# Nanobody edits against the UPF0235 protein FP816_01160

The target was FP816_01160, a UPF0235 family protein from Desulfobacterales. The sequence used may represent a single domain of it.

Target sequence: MNAEHPPTLPFLEIQPEGLIITIYVQPRSSRNQITGILGQALKVKLTAPPVEGAANKMCIEFLSKALQVPKTSIDMLSGQTGRNKRLLIRTDDHDTQSRLFQLLGKYAEATKSP

The binder was a nanobody (VHH), numbered here sequentially along its chain rather than by an antibody convention.

Starting design: EVQLVESGGGLVQAGDSLRLSCTASGRTVSDNAIAWFRQAPGKEREFVSVIRLTIDYTDYADSVRGRFSISADSAKNTVYLQMNSLKPEDTAVYYCAVLKSFTTGPGQLLGKAEHWGQGTQVTVSS

Computed backbone of the complex, before any changes:
């Protein structure tokens, strides 16, 4: 059966060494949360204040838990001083890449029931 | 260096099926997105289909959606394009190529293509 068009994840870049995600961080939120797509980025709310070190550390810790990957596999490629950040999730494991693609797709649709 | 070799082309009648193969060197099919393109006489090369195995992603040009199917055998480092219900307008040289950096969704996949094969001719007579 012919499937409809596959989902578009504008924040996601796929390379042999892993997945690169572009996120937009909203600090000083009531809880840590991924809340869907904002433009070309995945929106991530963090409770941390807008101080570079605190927000960056919390971002990595939160994403490690949310995506179920080790903190040490997440590299911040750019955006250390801004709200738009590029992160590499290092993995050459195909099962992990497939799981991450599916999970990120679900987060991209997070504002939609059920 | 990445090397791609297409095969399986030929002369068939409208309504027939063909299966094209793209055999790659090394771990190319496991590590990258692989795409099929085609170029008809007097026309520009156009996107046909793409596969990225590690995320179970496939997509097709609208002109072939529902008739063509892309698949891969990572053990043989080979990508297949199953072409059903062939039409004279499918006549073209078919090429496979590697997309090393790949993004999902609409875009200019032709511009991201690297390491082209030499092509295989498909001719569909009425």
């Amino acid at each position: 059966m012919n499937a409809e068009h596959p989902p578009t994840l504008p924040f996601l870049e796929i390379q042999p060494e892993g997945l690169i995600i572009t996120i937009y961080v909203q600090p000083r939120s009531s809880r840590n949360q991924i809340t869907g797509i904002l433009g070309q980025a995945l929106k991530v709310k963090l409770t941390a204040p807008p101080v570079e070190g605190a927000a960056n550390k919390m971002c990595i810790e939160f994403l490690s838990k949310a995506l179920q990957v080790p903190k040490t596999s997440i590299d911040m490629l750019s955006g250390q001083t801004g709200r738009n950040k590029r992160l590499l999730i290092r993995t050459d494991d195909h099962d992990t890449q497939s799981r991450l693609f599916q999970l990120l797709g679900k987060y991209a649709e997070a504002t939609k029931s059920p | 260096e990445v090397q791609l070799v297409e095969s399986g082309g030929g002369l068939v009648q409208a309504g027939d099926s063909l299966r094209l193969s793209c055999t790659a060197s090394g771990r190319t099919v496991s590590d990258n997105a692989i795409a099929w393109f085609r170029q008809a006489p007097g026309k520009e090369r156009e996107f046909v289909s793409v596969i990225r195995l590690t995320i179970d992603y496939t997509d097709y040009a609208d002109s072939v959606r529902g008739r063509f199917s892309i698949s891969a055998d990572s053990a043989k480092n080979t990508v297949y394009l199953q072409m059903n219900s062939l039409k004279p307008e499918d006549t073209a040289v078919y090429y496979c190529a590697v997309l090393k950096s790949f993004t999902t969704g609409p875009g200019q996949l032709l511009g991201k293509a690297e390491h082209w094969g030499q092509g295989t001719q498909v001719t569909v007579s009425s």

The site on the target comprised a proline-rich loop near the N terminus, the strand from L12 to Q15, and a helix bearing H94, Q97, S98 and F101. In the starting design, the binder's CDR2 reached the helix, target I14 and target P6, while CDR3 ran along the strand and the loop before it. Binder framework residues D62 and R65 hydrogen bonded to target H5.

Every structure and outcome described here came from computational prediction, and no binding was measured. Each variant was made from, and compared with, the best design at that point, called the incumbent.

## T104Y

The edit T104Y in CDR3 lowered predicted affinity, and the starting design remained the incumbent. Binder T104 had hydrogen bonded to the backbone of target L9 and rested against target F101. With tyrosine, the model could not place the binder reliably, so the new contacts were unknown. Threonine holds its hydroxyl close to the main chain, and a long aromatic side chain probably could neither reproduce that bond nor fit the same space.

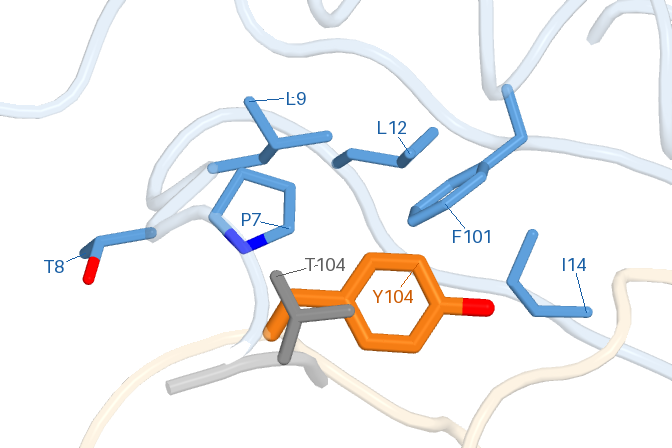
T104Y near target T8, L9 and F101, with the old side chain in gray, the new one in orange and target residues in blue. In every panel, a dashed line is a polar contact in that particular model; the text counts only contacts that most of the models share.

## K100R

With K100R in CDR3, the modelled interaction got stronger, and this variant became the incumbent. The lysine had only grazed target I14, Q15 and P16, whereas arginine lay against P16 and formed a salt bridge with target E17. Its broad, flat guanidinium group plausibly suited both the proline ring and the nearby carboxylate. Elsewhere, binder D31 gained a hydrogen bond to target H94, and binder S101 settled against target E13.

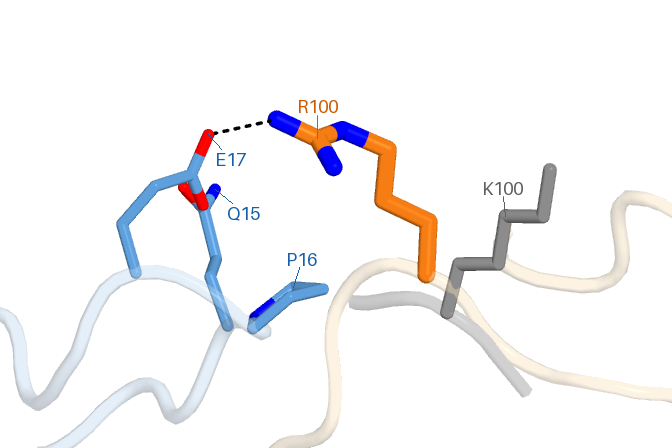
K100R beside target Q15, P16 and E17.

## I55V

Shortening a CDR2 side chain with I55V raised predicted affinity, and the edit was carried forward. Isoleucine had contacted target I14, Q97 and F101, where the strand meets the helix. Valine kept the hydrophobic partners I14 and F101 but no longer packed against Q97, and the bond from binder D31 to target H94 also dropped out. The smaller branched residue may have fitted more comfortably, although the contacts alone did not explain the gain.

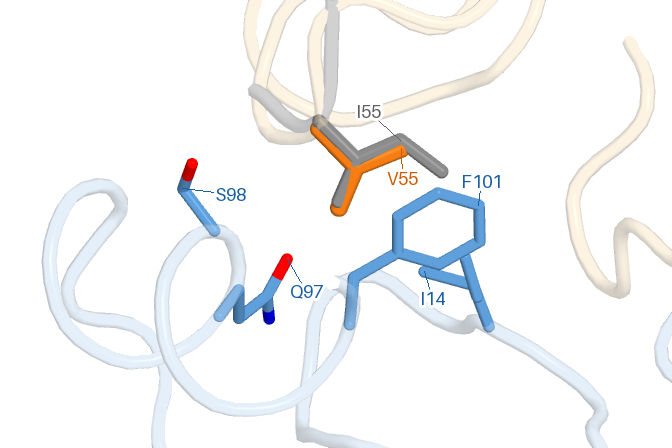
I55V among target I14, Q97, S98 and F101.

## R100K

Reverting the CDR3 arginine with R100K gave a variant that scored below the incumbent, so R100 stayed. The packing on target P16 and the salt bridge with target E17 gave way to glancing contact with Q15 and P16. Both residues are positively charged, which suggested that arginine's shape and reach mattered here, in agreement with the earlier forward edit.

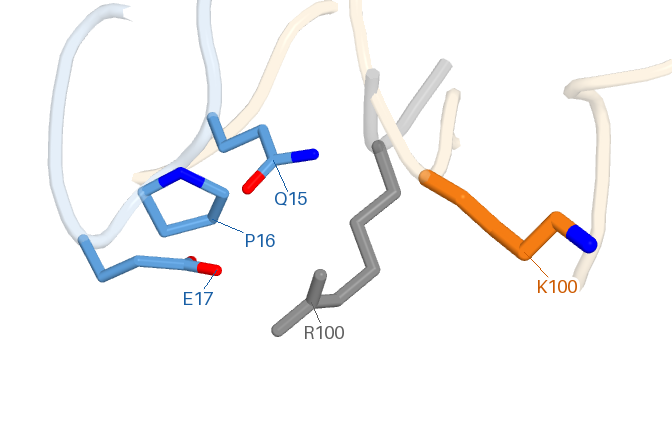
R100K next to target Q15, P16 and E17.

## F102Y

F102Y, in CDR3, made the nanobody far less likely to bind, by the model, and was discarded. Binder F102 had packed against target I14 and shared a main-chain hydrogen bond with it. The tyrosine variant yielded no dependable arrangement of the complex. Since tyrosine differs only by a hydroxyl, the likely difficulty was extra length or a polar group in a hydrophobic setting.

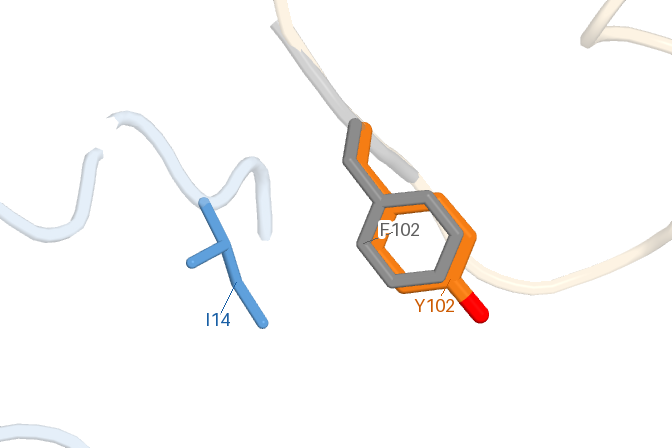
F102Y with target I14.

## S101G

The modelled interaction became much weaker with the CDR3 edit S101G, and the incumbent was kept. Serine had hydrogen bonded to target E13, while glycine merely brushed target E13 and I14. Removing the side chain took away a partner for the glutamate. Glycine's flexibility may also have loosened the loop immediately before binder residue 102 and its backbone bond to the target strand.

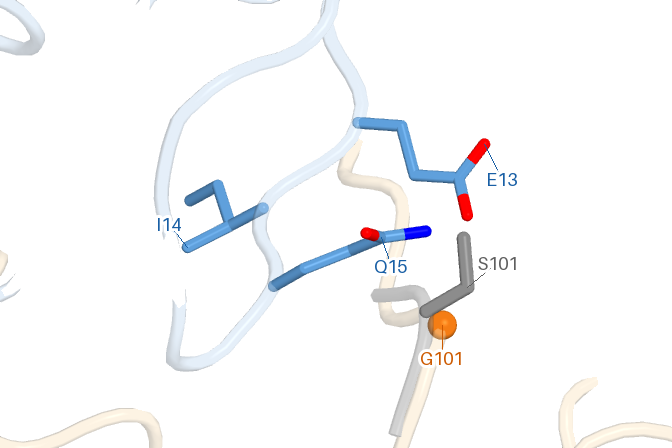
S101G alongside target E13, I14 and Q15.

## D59S

D59S in CDR2 was predicted to destabilize the complex and was not adopted. Aspartate had packed against target P6, which the shorter serine hardly reached. Binder D31 regained its hydrogen bond to target H94, yet the variant still fell behind. The reduced contact with the proline was the visible loss, but it was uncertain whether that caused the decline.

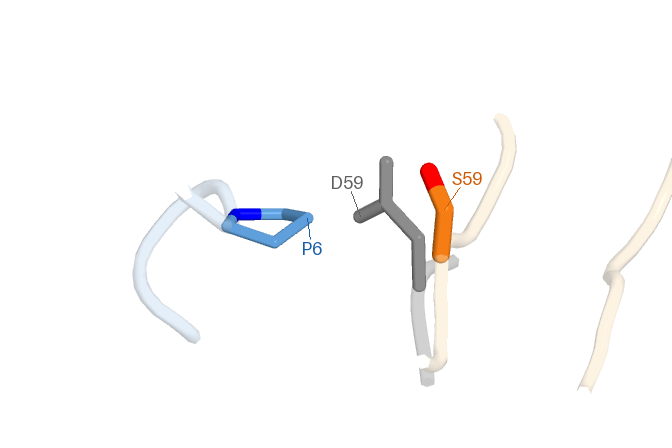
D59S near target P6.

## R52L and F102L

Together, R52L in CDR2 and F102L in CDR3 raised predicted affinity, and both passed into the new incumbent. Binder R52 had by then been hydrogen bonding to target Q97, and L52 instead packed against target I14. Binder L102 preserved both the packing and the main-chain bond that phenylalanine had made with I14.

Aliphatic side chains from both loops now surrounded the target isoleucine, a plausible hydrophobic match, but neither edit was tested alone and neither could take the credit. Binder D31 recovered its bond to target H94. Binder R100 lost its contacts with target P16 and E17, so the improvement came despite giving up that salt bridge.

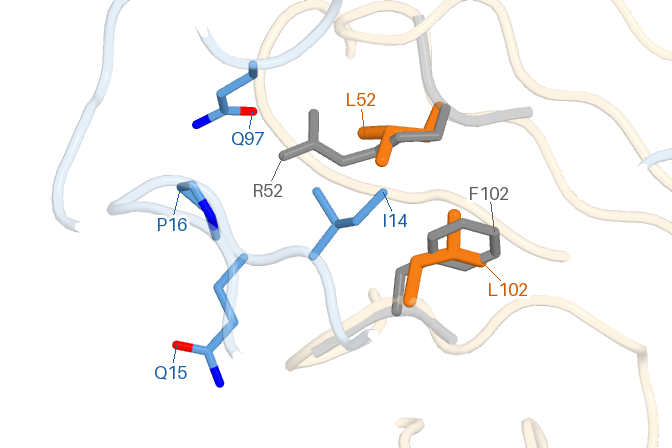
R52L and F102L with target I14, Q15, P16 and Q97.

## G107D

Predicted affinity was essentially unchanged by G107D in CDR3, and the incumbent kept its glycine. Neither residue made a lasting contact with the target. The added negative charge apparently lay too far from the interface to find a partner or cause a conflict.

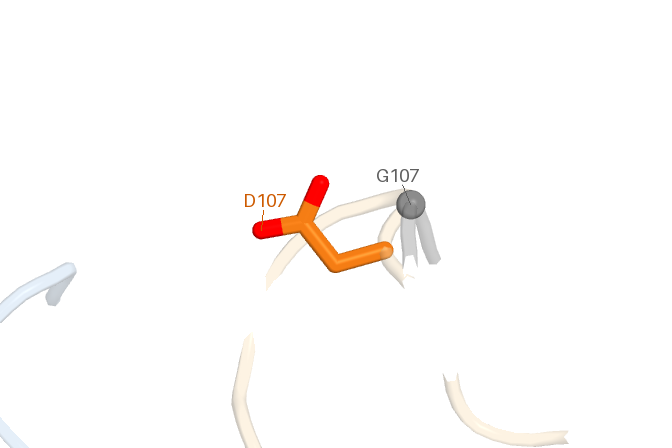
G107D, with no target residue near enough to be drawn.

## G105L

The CDR3 edit G105L was predicted to stabilize the complex, and it joined the incumbent. Glycine had made only faint contact with target T8, whereas leucine packed against target P10. A proline ring offers a nonpolar surface, and covering it from a position that previously had no side chain probably accounted for the gain.

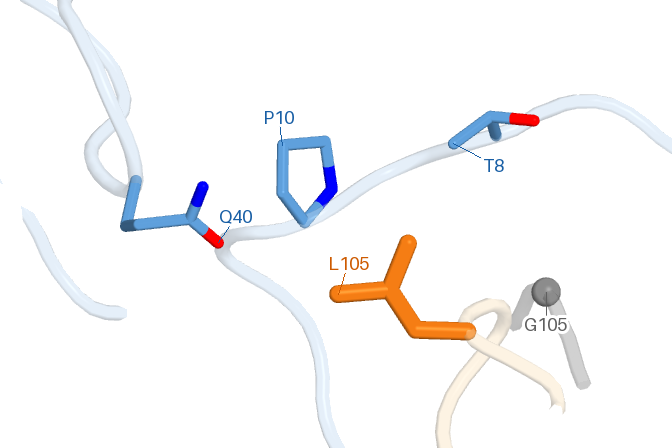
G105L near target T8, P10 and Q40.

## L52W and S101W

The variant combining L52W in CDR2 with S101W in CDR3 scored far below the incumbent, and both edits were dropped. Binder L52 had packed against target I14, while binder S101 had hydrogen bonded to target E13 and leaned on target Q15. With the tryptophans present, the predicted placement was too uncertain to interpret. Crowding along the target strand was a reasonable explanation, but either edit, or both, could have been responsible.

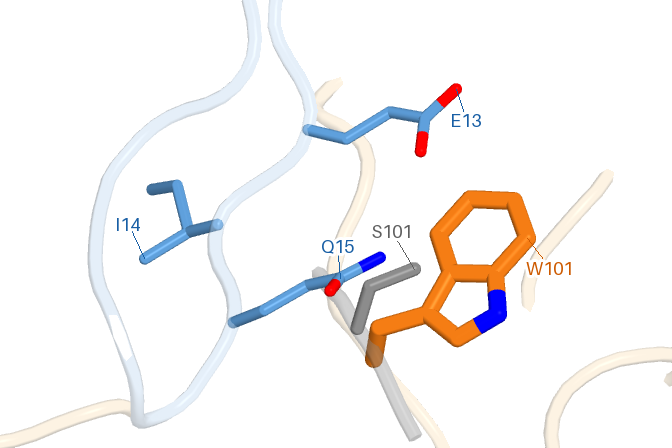
S101W beside target E13, I14 and Q15.

## D59A

D59A in CDR2 scored about level with the incumbent and was not carried forward. As with serine earlier, packing against target P6 dwindled to a light touch. This time there was no clear cost, so that packing could not by itself explain the serine result. Alanine's nonpolar methyl may have suited the proline better than a hydroxyl did, although the incumbent had also changed between the two variants.

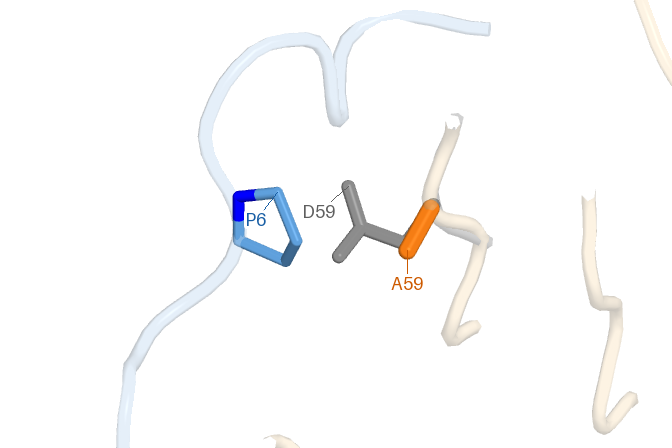
D59A near target P6.

## S101K

With S101K in CDR3, the modelled interaction stayed about as strong, and serine was retained. In place of serine's hydrogen bond to target E13, lysine formed a salt bridge with it, while packing against both E13 and target Q15. However, it also brought its positive charge close to target R86, and binder K112 lost its own salt bridge with E13. Binder R65 picked up a contact with target A3.

The gains and losses appeared to cancel, with one lysine effectively replacing another as the glutamate's partner. The result also showed that this position could accommodate a long, flexible side chain.

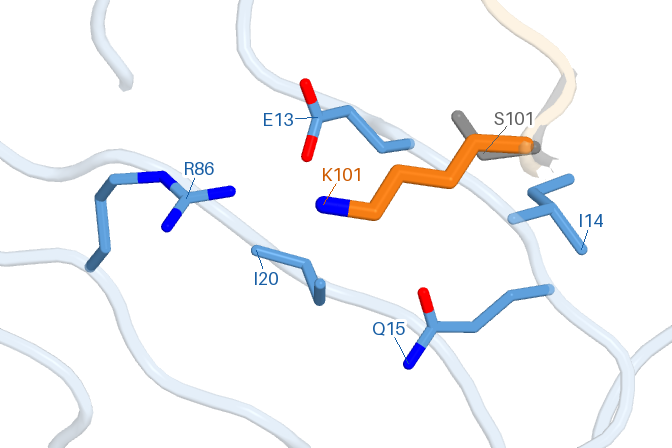
S101K with target E13, Q15 and R86.

## L102Y

Predicted affinity fell sharply with L102Y in CDR3, so leucine stayed. Tyrosine still packed against target I14 and kept the main-chain hydrogen bond, meaning that the contacts did not account for the drop. It had now fared badly as a replacement for both phenylalanine and leucine. Because the phenylalanine ring had been tolerated, the hydroxyl was the likelier culprit, perhaps through the cost of burying it without a partner.

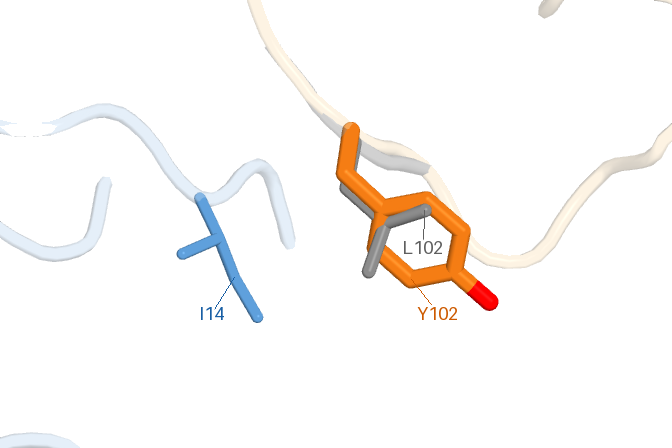
L102Y with target I14.

## D31A

D31A in CDR1 left the nanobody much less likely to bind, by the model, and was rejected. Aspartate had hydrogen bonded to target H94, which alanine's side chain cannot do, and the variant had no well-defined position on the target. That bond had come and gone in earlier designs without tracking their outcomes. The large loss therefore suggested either that this incumbent relied on it more, or that aspartate also supported the shape of the loop.

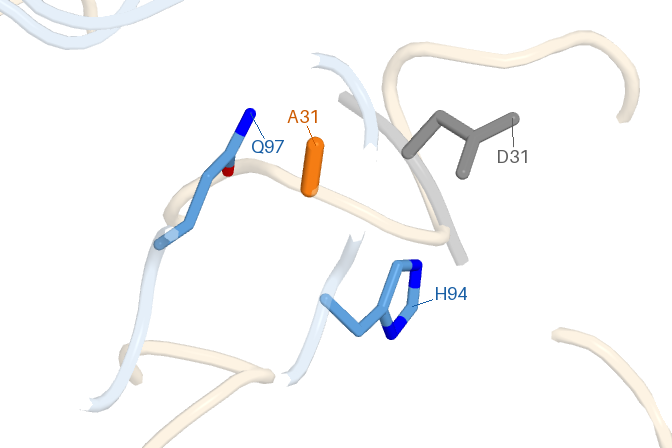
D31A near target H94 and Q97.

## D59H

The CDR2 edit D59H made no clear difference to predicted affinity, and the incumbent stood. Histidine packed against target P6, as aspartate had. Taken with the alanine result, this indicated that the position needed neither a negative charge nor a particular size in this background.

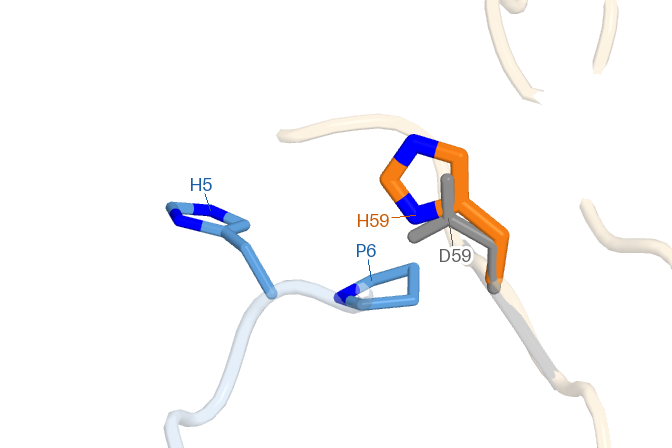
D59H beside target H5 and P6.

## D31L

D31L in CDR1 was predicted to destabilize the complex severely and was not kept. The aspartate that had bonded to target H94 was replaced by a residue of similar size with no polar group, and the model again found no trustworthy placement. With both alanine and leucine faring so poorly, the carboxylate's chemistry seemed more important than its bulk.

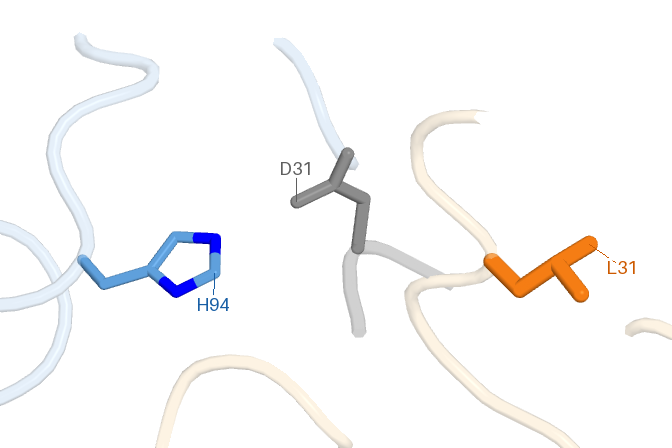
D31L laid onto the earlier design's pose, near target H94.

## The final design

The best design was the incumbent established by G105L, carrying R52L, I55V, K100R, F102L and G105L. It scored far above the starting design, and its interface was predicted with confidence.

Final design: EVQLVESGGGLVQAGDSLRLSCTASGRTVSDNAIAWFRQAPGKEREFVSVILLTVDYTDYADSVRGRFSISADSAKNTVYLQMNSLKPEDTAVYYCAVLRSLTTLPGQLLGKAEHWGQGTQVTVSS

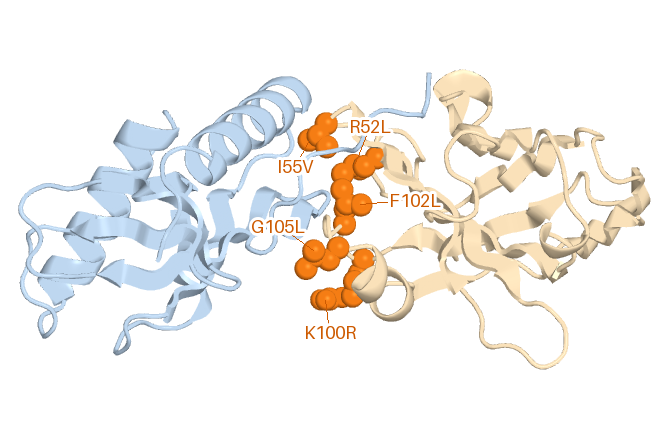
The whole final complex, with the target in pale blue, the binder in pale orange and the side chains that differ from the start as orange spheres.

## What the predictions favor against this target

The predictions favored a hydrophobic center around target I14, formed by binder L52, V55 and L102, with V55 also reaching target F101. Modest aliphatic side chains served well there, and residue 102 also supplied a backbone bond to the target strand. Further nonpolar contact came from binder L105 on target P10 and binder Y57 on target P6 and F101.

Around that center, the model favored specific polar partners: aspartate at binder position 31 for target H94, threonine at 104 for the backbone of target L9, and a hydrogen bond donor at 101 for target E13, which binder K112 also engaged. Serine sufficed at 101, and lysine added no net benefit. Arginine was preferred to lysine at 100, although its salt bridge with target E17 was absent from the final interface. Binder position 107 tolerated aspartate, and 59 tolerated alanine or histidine, without improvement.

The binder edits to avoid, by these predictions, were above all tyrosine at 102, glycine at 101, alanine or leucine at 31, and tryptophans at 52 and 101 together. Tyrosine at 104 and serine at 59 were also disfavored, though less severely.